# Reshaping a nanobody against an Erysipelothrix ATPase

A tyrosine on a helix, beside a strand flanked by aspartates, marks the site on this target, an ATPase (or one domain of it) from an unclassified Erysipelothrix. The binder is a nanobody. All structures and effects on binding described here come from computer prediction, not laboratory tests.

Target sequence: MTPKGIESIISSLQHDAQTEFNAQIETAHQKGEERYHEMIAETQNRIKNIEKNQKEECRHVYQRNVKRYQNEAQKSIDDLKHSFVSEVLSEALNNLQTMDDAMFVELLKNVLKRENGSQKPRIIVDKSRYEAALAALGTEYQVIQDEEMSSGFILNFKDYDIDYEFSHLFQYNKESFTKLALLHLFEESL

Starting nanobody: EVQLQASGGGLVQAGGSLRLSCAASGSTNNIIQWAWYRQSPGKERELVAKSAGGSTEYADSVKGRFTISNDAAKNTVDLQMNSLKPEDTAVYYCNAKVNYNPGGLIGIKYVWGQGTQVTVSS

Folding the sequences together gives this model.
């Protein structure tokens, strides 16, 4: 072997080692870039999901608040309607309780005409109406005052009583009166 | 017209039980309240129990011992009386409050059944 033949073999071995080294470095760079791009893509997907979730939450909060305000407004309207109906019914009851004696006697006579069959009732009236009722009807009917009665009258028959105490009339028919008042005041469907 | 028929009274020993029943006939749609009253000799008629719109009310002397119940399908109201005492001795009356509307003016009618005797011996 010549000295130049040995140098040629050595140079070839050095070239092969350098080529293998460079290939390992390039492989490491490619793997590093692939991991970097995978991390970026994962992060971008996480950001996209966070943004989507935030938009959905904002939409839900908005819809919930709008519905809540609409319900509150409707409740306030309904409360006002019922408050006004209650006031109207209270005024109507007060008008019945404060009618003059002539009107009271006429009402009592009309009810008696309708209810007076074969049996004459005893007439029980509130204290404030006793003298007027007695003067008008005392010759035909037994008239009794009830000091515990607030306003109105009771017709007392053998097997039943008819209660025309005015506060009781409104109390026991409150639902029907409320429905009628809502219909007439606010044009609500029955 | 609503008519009431009460039954179930009798003689029972103290601590015993009775069940009173009241049946309504006629225009029963208009009944808005059921009640039981009782009357002892020489006393005024007193409320024992009433039932309206799923709500019940009892006299203090019978709370926890008496139970009012109704059956809308049969148009009946019952009074279950438990732990009876001699002071519960009375004539018991059922009563119906009726929405009475003969036209023109709305009124309330209280219809009474015949009394049924309950006697509690010591």
């Amino acid at each position: 072997m010549t000295p130049k033949g040995i140098e040629s073999i050595i140079s070839s071995l050095q070239h092969d080692a350098q080529t293998e080294f460079n290939a390992q470095i390039e492989t490491a760079h490619q793997k590093g870039e692939e991991r970097y791009h995978e991390m970026i893509a994962e992060t971008q997907n996480r950001i996209k999901n966070i943004e989507k979730n935030q938009k959905e939450e904002c939409r839900h909060v908005y819809q919930r608040n709008v519905k809540r305000y609409q319900n509150e407004a409707q409740k306030s309207i309904d409360d006002l309607k019922h408050s006004f109906v209650s006031e109207v019914l209270s005024e109507a009851l007060n008008n019945l309780q404060t009618m003059d004696d002539a009107m009271f006697v006429e009402l009592l006579k009309n009810v008696l005409k309708r209810e007076n069959g074969s049996q004459k009732p005893r007439i029980i009236v509130d204290k404030s109406r006793y003298e007027a009722a007695l003067a008008a009807l005392g010759t035909e009917y037994q008239v009794i005052q009830d000091e515990e009665m607030s306003s109105g009258f009771i017709l007392n028959f053998k097997d039943y009583d008819i209660d025309y105490e005015f506060s009781h009339l409104f109390q026991y028919n409150k639902e029907s009166f409320t429905k009628l008042a809502l219909l007439h005041l606010f044009e609500e469907s029955l | 017209e609503v008519q009431l028929q009460a039954s179930g009274g009798g003689l029972v020993q103290a601590g015993g039980s009775l069940r009173l029943s009241c049946a309504a006939s006629g225009s029963t749609n208009n009944i808005i309240q059921w009640a039981w009253y009782r009357q002892s000799p020489g006393k005024e008629r007193e409320l024992v129990a009433k039932s309206a719109g799923g709500s019940t009310e009892y006299a203090d002397s019978v709370k926890g011992r008496f139970t009012i119940s109704n059956d809308a399908a049969k148009n009946t109201v019952d009074l279950q009386m438990n732990s009876l005492k001699p002071e519960d001795t009375a004539v018991y009356y059922c009563n119906a409050k009726v929405n009475y509307n003969p036209g023109g003016l709305i009124g309330i009618k209280y219809v009474w059944g015949q009394g049924t005797q309950v006697t509690v011996s010591s």

Numbering is sequential along each chain and follows no antibody scheme. The nanobody approaches mainly through its third binding loop, CDR3. Binder Ile108, Tyr110 and Trp112 form backbone hydrogen bonds with target Asp163, Asp161 and Asp159, respectively, as neighboring strands do in a sheet. Each round changes the running best, initially this starting design.

## K109M

Binder Lys109, in CDR3, rests against target Tyr160 and Ile162. In predicted binding, K109M versus the running best is a tie, and the change is set aside. Methionine keeps both contacts, suggesting that lysine contributes its hydrocarbon stem more than its charge.

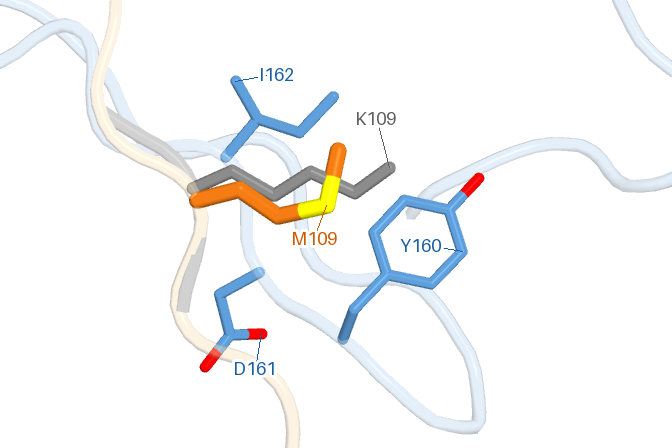
K109M beside target Tyr160, Asp161 and Ile162, with the old side chain gray, the new one orange and target residues blue. Throughout, dashed lines are the polar contacts of just the one model drawn; the text follows the consensus of the predictions, so the two can differ.

## G104I

Binder Gly104, in CDR3, only grazes target Arg114. Engineered into the running best, G104I is predicted to preserve binding, and it is not kept. Isoleucine meets target Asn110, Val111 and Arg114, and neighboring loop residues gain contacts, but binder Lys97 leaves target Tyr172. The gains and the loss may cancel.

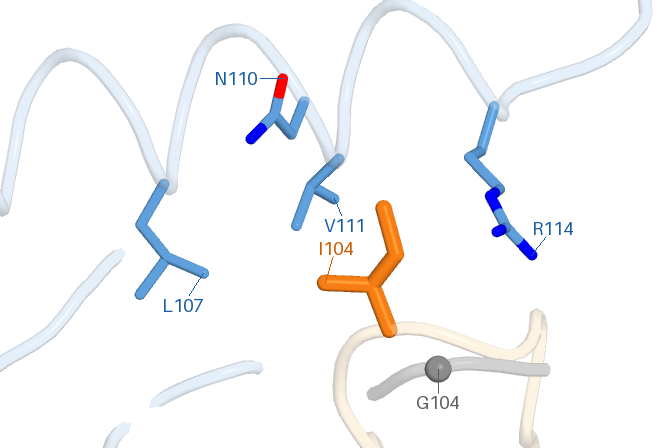
G104I with target Leu107, Asn110, Val111 and Arg114.

## I32T

Binder Ile32, in CDR1, has no steady contact with the target. I32T should come out ahead in predicted binding, and it becomes the running best. Threonine merely brushes target Tyr172, while binder Ile108 gains packing against target His168 and Leu169. The benefit may be indirect, with the smaller side chain letting CDR3 settle differently.

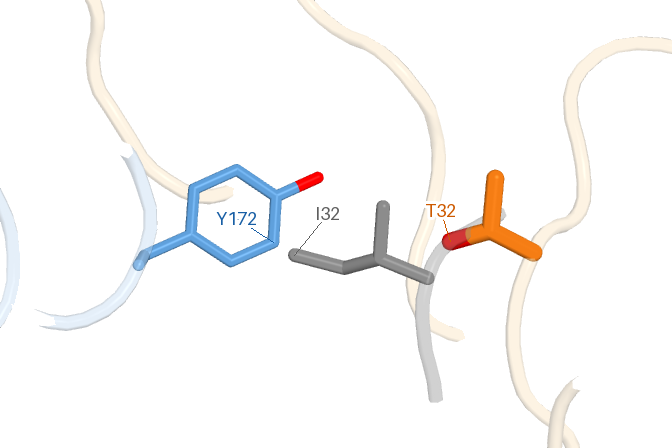
I32T near target Tyr172.

## N101Y/G107V

In CDR3, Asn101 has no steady partner, and Gly107 lightly touches target Ile162, Asp163, Tyr164 and Leu169. N101Y/G107V likely makes a looser binder than the running best, and is discarded. The nanobody adopts a different pose, with Tyr101 against target Tyr172 and Val107 against target Tyr160. This round alone cannot show which change is responsible.

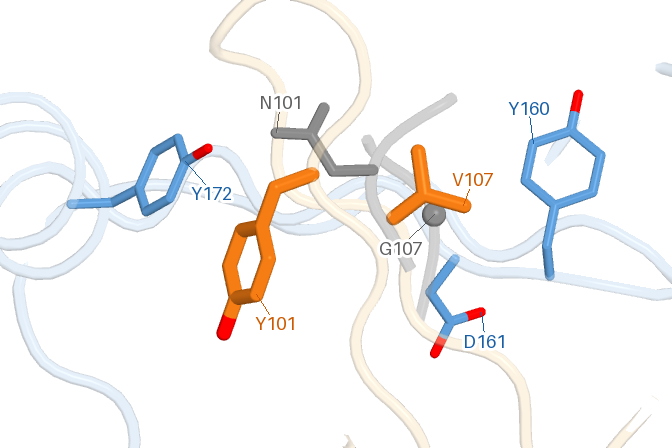
N101Y/G107V with target Tyr160, Asp161 and Tyr172, the old binder laid onto the new pose.

## P102S/I106Y

Binder Pro102 lies against target Arg114, while Ile106, further along CDR3, skims target Tyr164, Leu169 and Asn173. Comparing P102S/I106Y with the running best, the predicted advantage goes to the running best.

Ser102 hydrogen-bonds to target Glu115, and Tyr106 meets target Asn173 through packing and a backbone hydrogen bond. However, binder Ile108 loses target Leu169, and binder Val111 loses target Tyr160. The new polar contacts may not repay the lost packing or the loss of proline's rigidity.

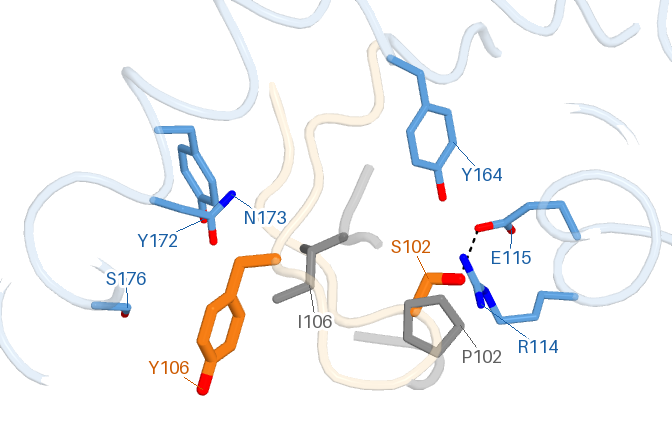
P102S/I106Y with target Arg114, Glu115, Tyr164, Tyr172, Asn173 and Ser176.

## G107V

Binder Gly107, lightly touching target residues 162 to 164 and Leu169, now changes alone. G107V is predicted to loosen binding and is not kept. Again the pose changes and valine lands on target Tyr160. This change is thus enough to dislodge the original pose, perhaps because the loop in this design cannot accommodate a branched side chain there.

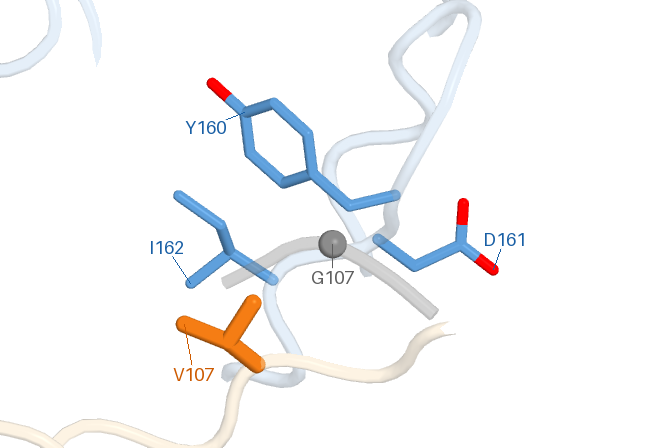
G107V with target Tyr160, Asp161 and Ile162, the old binder laid onto the new pose.

## L105Y/K109F

Binder Leu105, in CDR3, nestles against target Leu107, Tyr164 and Leu169 and makes a backbone hydrogen bond to target Arg114. Binder Lys109 rests on target Tyr160. L105Y/K109F should come out level with the running best in predicted binding, so neither change is adopted.

Tyr105 lies against target Arg114 and Glu115, bonding to the arginine's backbone, and Phe109 covers target Tyr160 and Ile162. Meanwhile, binder Tyr100 loses target Glu115 and Ile162. The new rings seem to trade one set of contacts for another.

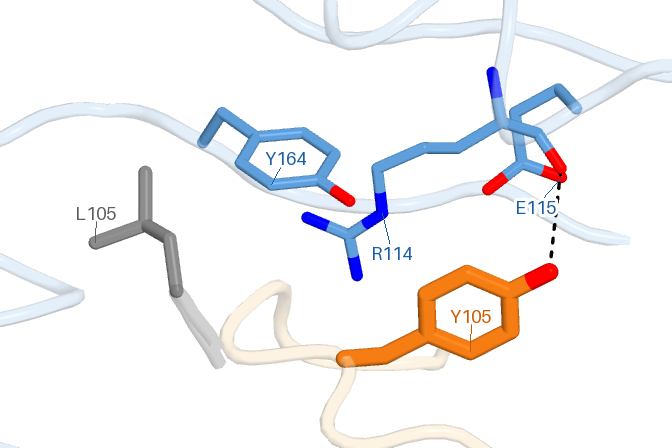
L105Y with target Arg114, Glu115 and Tyr164, the old binder laid onto the new pose.

## L105I

Binder Leu105 starts from the same contacts with target Leu107, Arg114, Tyr164 and Leu169. L105I likely weakens binding relative to the running best, and leucine stays. Isoleucine only grazes target Asn173, and binder Ile108 and Val111 lose packing too. The two side chains are isomers, so the likely cause is shape: isoleucine branches closer to the backbone.

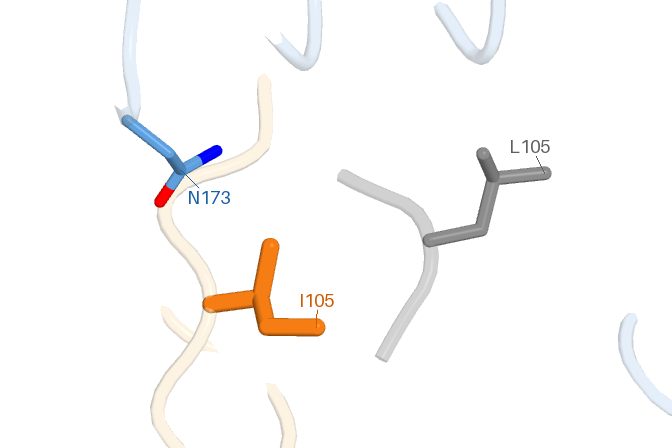
L105I near target Asn173, the old binder laid onto the new pose.

## P102Y/I106Y

Binder Pro102 leans on target Arg114, and binder Ile106 lightly touches target Tyr164, Leu169 and Asn173. Between P102Y/I106Y and the running best, the prediction favors the running best.

Tyr102 packs and hydrogen-bonds with target Arg114, and Tyr106 makes a backbone hydrogen bond to target Asn173, but binder Tyr100, Leu105 and Ile108 each shed a packing contact. Both pairs tried here remove the proline and add Tyr106, so either could be the cause.

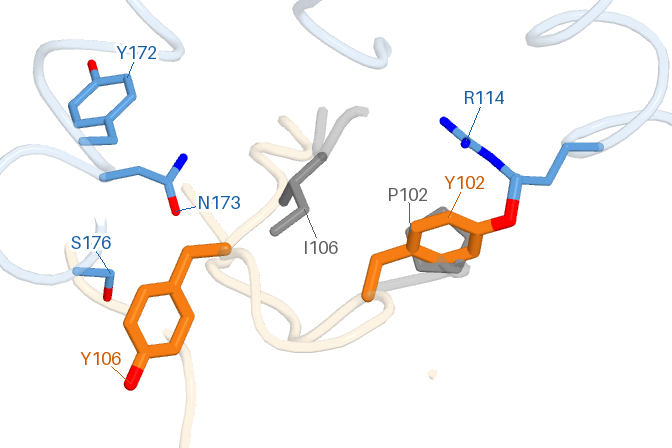
P102Y/I106Y with target Arg114, Tyr172, Asn173 and Ser176.

## G104R

Binder Gly104 makes only glancing contact with target Arg114. Introduced into the running best, G104R leaves predicted binding about the same and is set aside. Arginine finds no steady partner. Binder Gly107 gains a backbone hydrogen bond to target Tyr164, while binder Tyr100 and Leu105 lose packing. With isoleucine also neutral, position 104 appears tolerant.

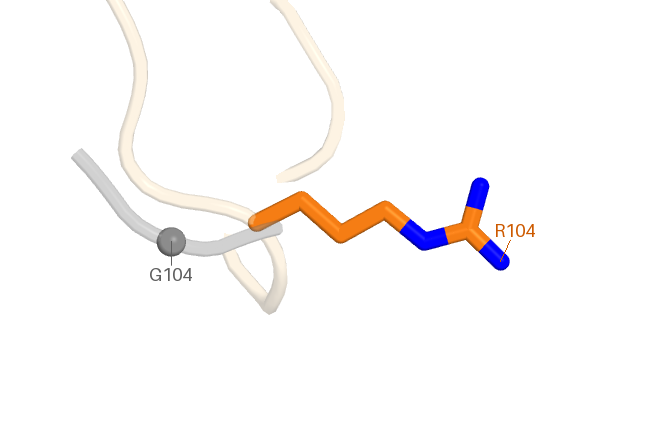
G104R, the old binder laid onto the new pose, with no target residue close enough to draw.

## I106E

Binder Ile106 sits loosely by target Tyr164, Leu169 and Asn173. I106E should finish level in predicted binding, and the running best stands. Glutamate approaches target Arg114 without forming a salt bridge. Binder Asn99 and Gly107 gain hydrogen bonds to target Tyr172 and Tyr164, respectively, possibly offsetting binder Tyr100's loss of target Glu115 and Ile162.

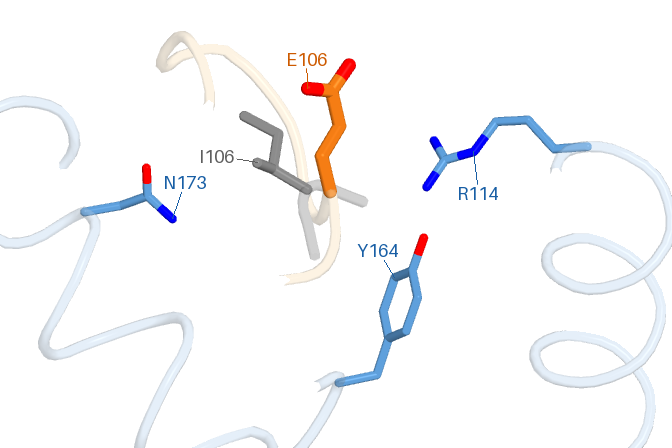
I106E with target Arg114, Tyr164 and Asn173.

## Y100R/K109V

Binder Tyr100, in CDR3, hydrogen-bonds to target Glu115 and lies against it and Ile162. Binder Lys109 rests on target Tyr160. Y100R/K109V likely makes a tighter binder, and it becomes the running best, joining I32T.

Arg100 forms a salt bridge with target Glu115, Val109 keeps the contact with target Tyr160, and binder Gly107 gains a backbone hydrogen bond to target Tyr164. Pairing opposite charges is a plausible source of the gain, but neither change is tested alone.

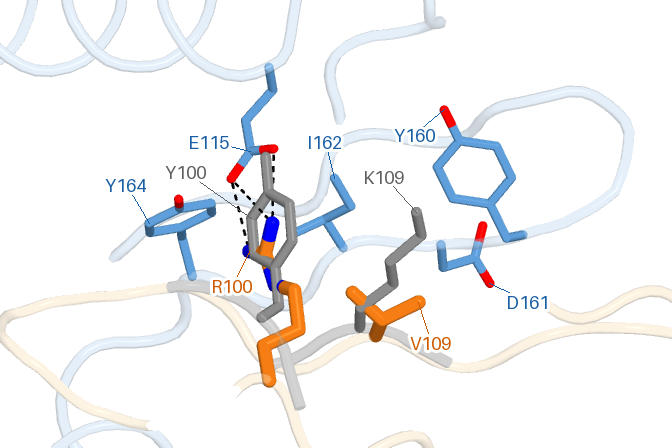
Y100R/K109V with target Glu115, Tyr160, Asp161, Ile162 and Tyr164.

## N101Y

Binder Asn101 still lacks a steady partner. In predicted binding, N101Y and the running best are tied, so asparagine stays. Tyrosine finds no lasting contact either. This fits G107V being the disruptive member of the earlier pair, although the surrounding sequence has since changed.

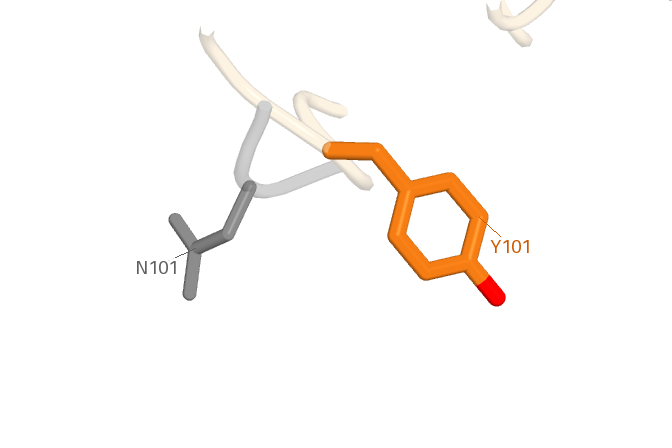
N101Y, with no target residue close enough to draw.

## Y110W

Binder Tyr110, in CDR3, pairs its backbone with target Asp161 and lays its ring on target Asp163. Built into the running best, Y110W is expected to maintain binding and is not adopted.

Tryptophan retains both contacts, adds a hydrogen bond to target Asp163 and reaches target Tyr172. Binder Glu44 also comes near the like-charged target Glu148, but the contacts do not clearly explain the tie.

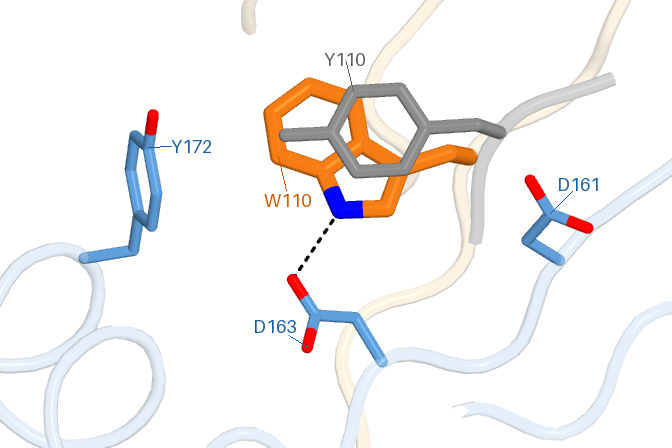
Y110W with target Asp161, Asp163 and Tyr172.

## G107V

Binder Gly107 now makes a backbone hydrogen bond to target Tyr164, in a loop carrying Arg100 and Val109. Here G107V should come out ahead of the running best in predicted binding, and it is kept.

Valine packs against target Tyr164. Binder Lys97 and Arg100 gain hydrogen bonds to target Tyr172 and Tyr164, respectively. Binder Leu105 moves from target Arg114 and Leu169 toward Asn173, and binder Ile108 leaves target His168. The only sequence difference from the earlier G107V variant is Y100R/K109V, which may make room for valine or hold the pose while it settles.

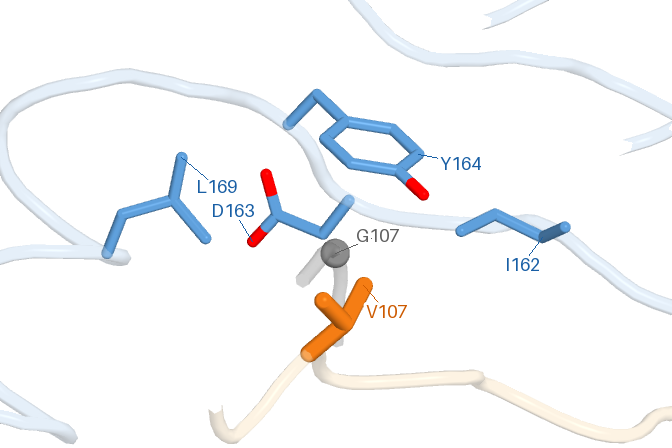
G107V with target Ile162, Asp163, Tyr164 and Leu169.

## The combined design, I32T/Y100R/G107V/K109V

The best design overall carries these four changes. It is predicted to bind far better than the start, and its interface is modelled with confidence.

Final nanobody: EVQLQASGGGLVQAGGSLRLSCAASGSTNNITQWAWYRQSPGKERELVAKSAGGSTEYADSVKGRFTISNDAAKNTVDLQMNSLKPEDTAVYYCNAKVNRNPGGLIVIVYVWGQGTQVTVSS

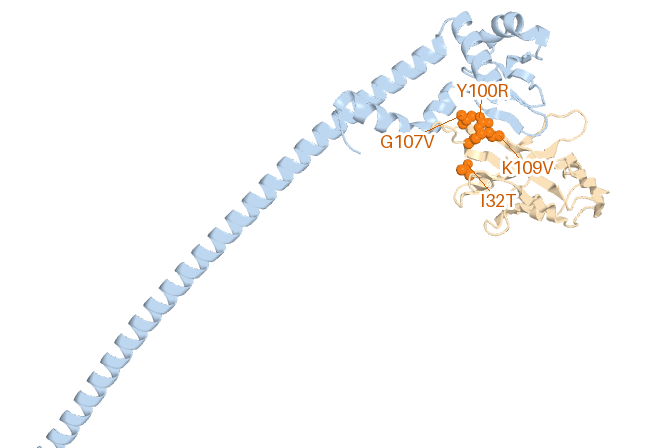
The final complex, with the target pale blue, the binder pale orange and side chains that differ from the start as orange spheres.

## What the target wants from a binder

The predictions favor a binder that pairs its backbone with target Asp159, Asp161 and Asp163, here through positions 112, 110 and 108. Around that pairing they favor nonpolar side chains: Val109 on target Tyr160 and Ile162, Ile108 and Ile106 on target Tyr172, and Leu105 on target Asn173 and Phe177. Long, basic side chains supply polar anchors, with Arg100 meeting target Glu115 and Tyr164, and Lys97 meeting target Tyr172. Threonine is preferred to isoleucine at binder position 32.

Valine at binder position 107 suits target Tyr164, but is favored only alongside Y100R/K109V. The predictions argue against using it without that pair, against isoleucine at 105, and against replacing Pro102 together with I106Y. Larger side chains at binder positions 101, 104 and 110 bring no predicted gain, even when they add contacts, so each change is best judged by its effect on the whole loop.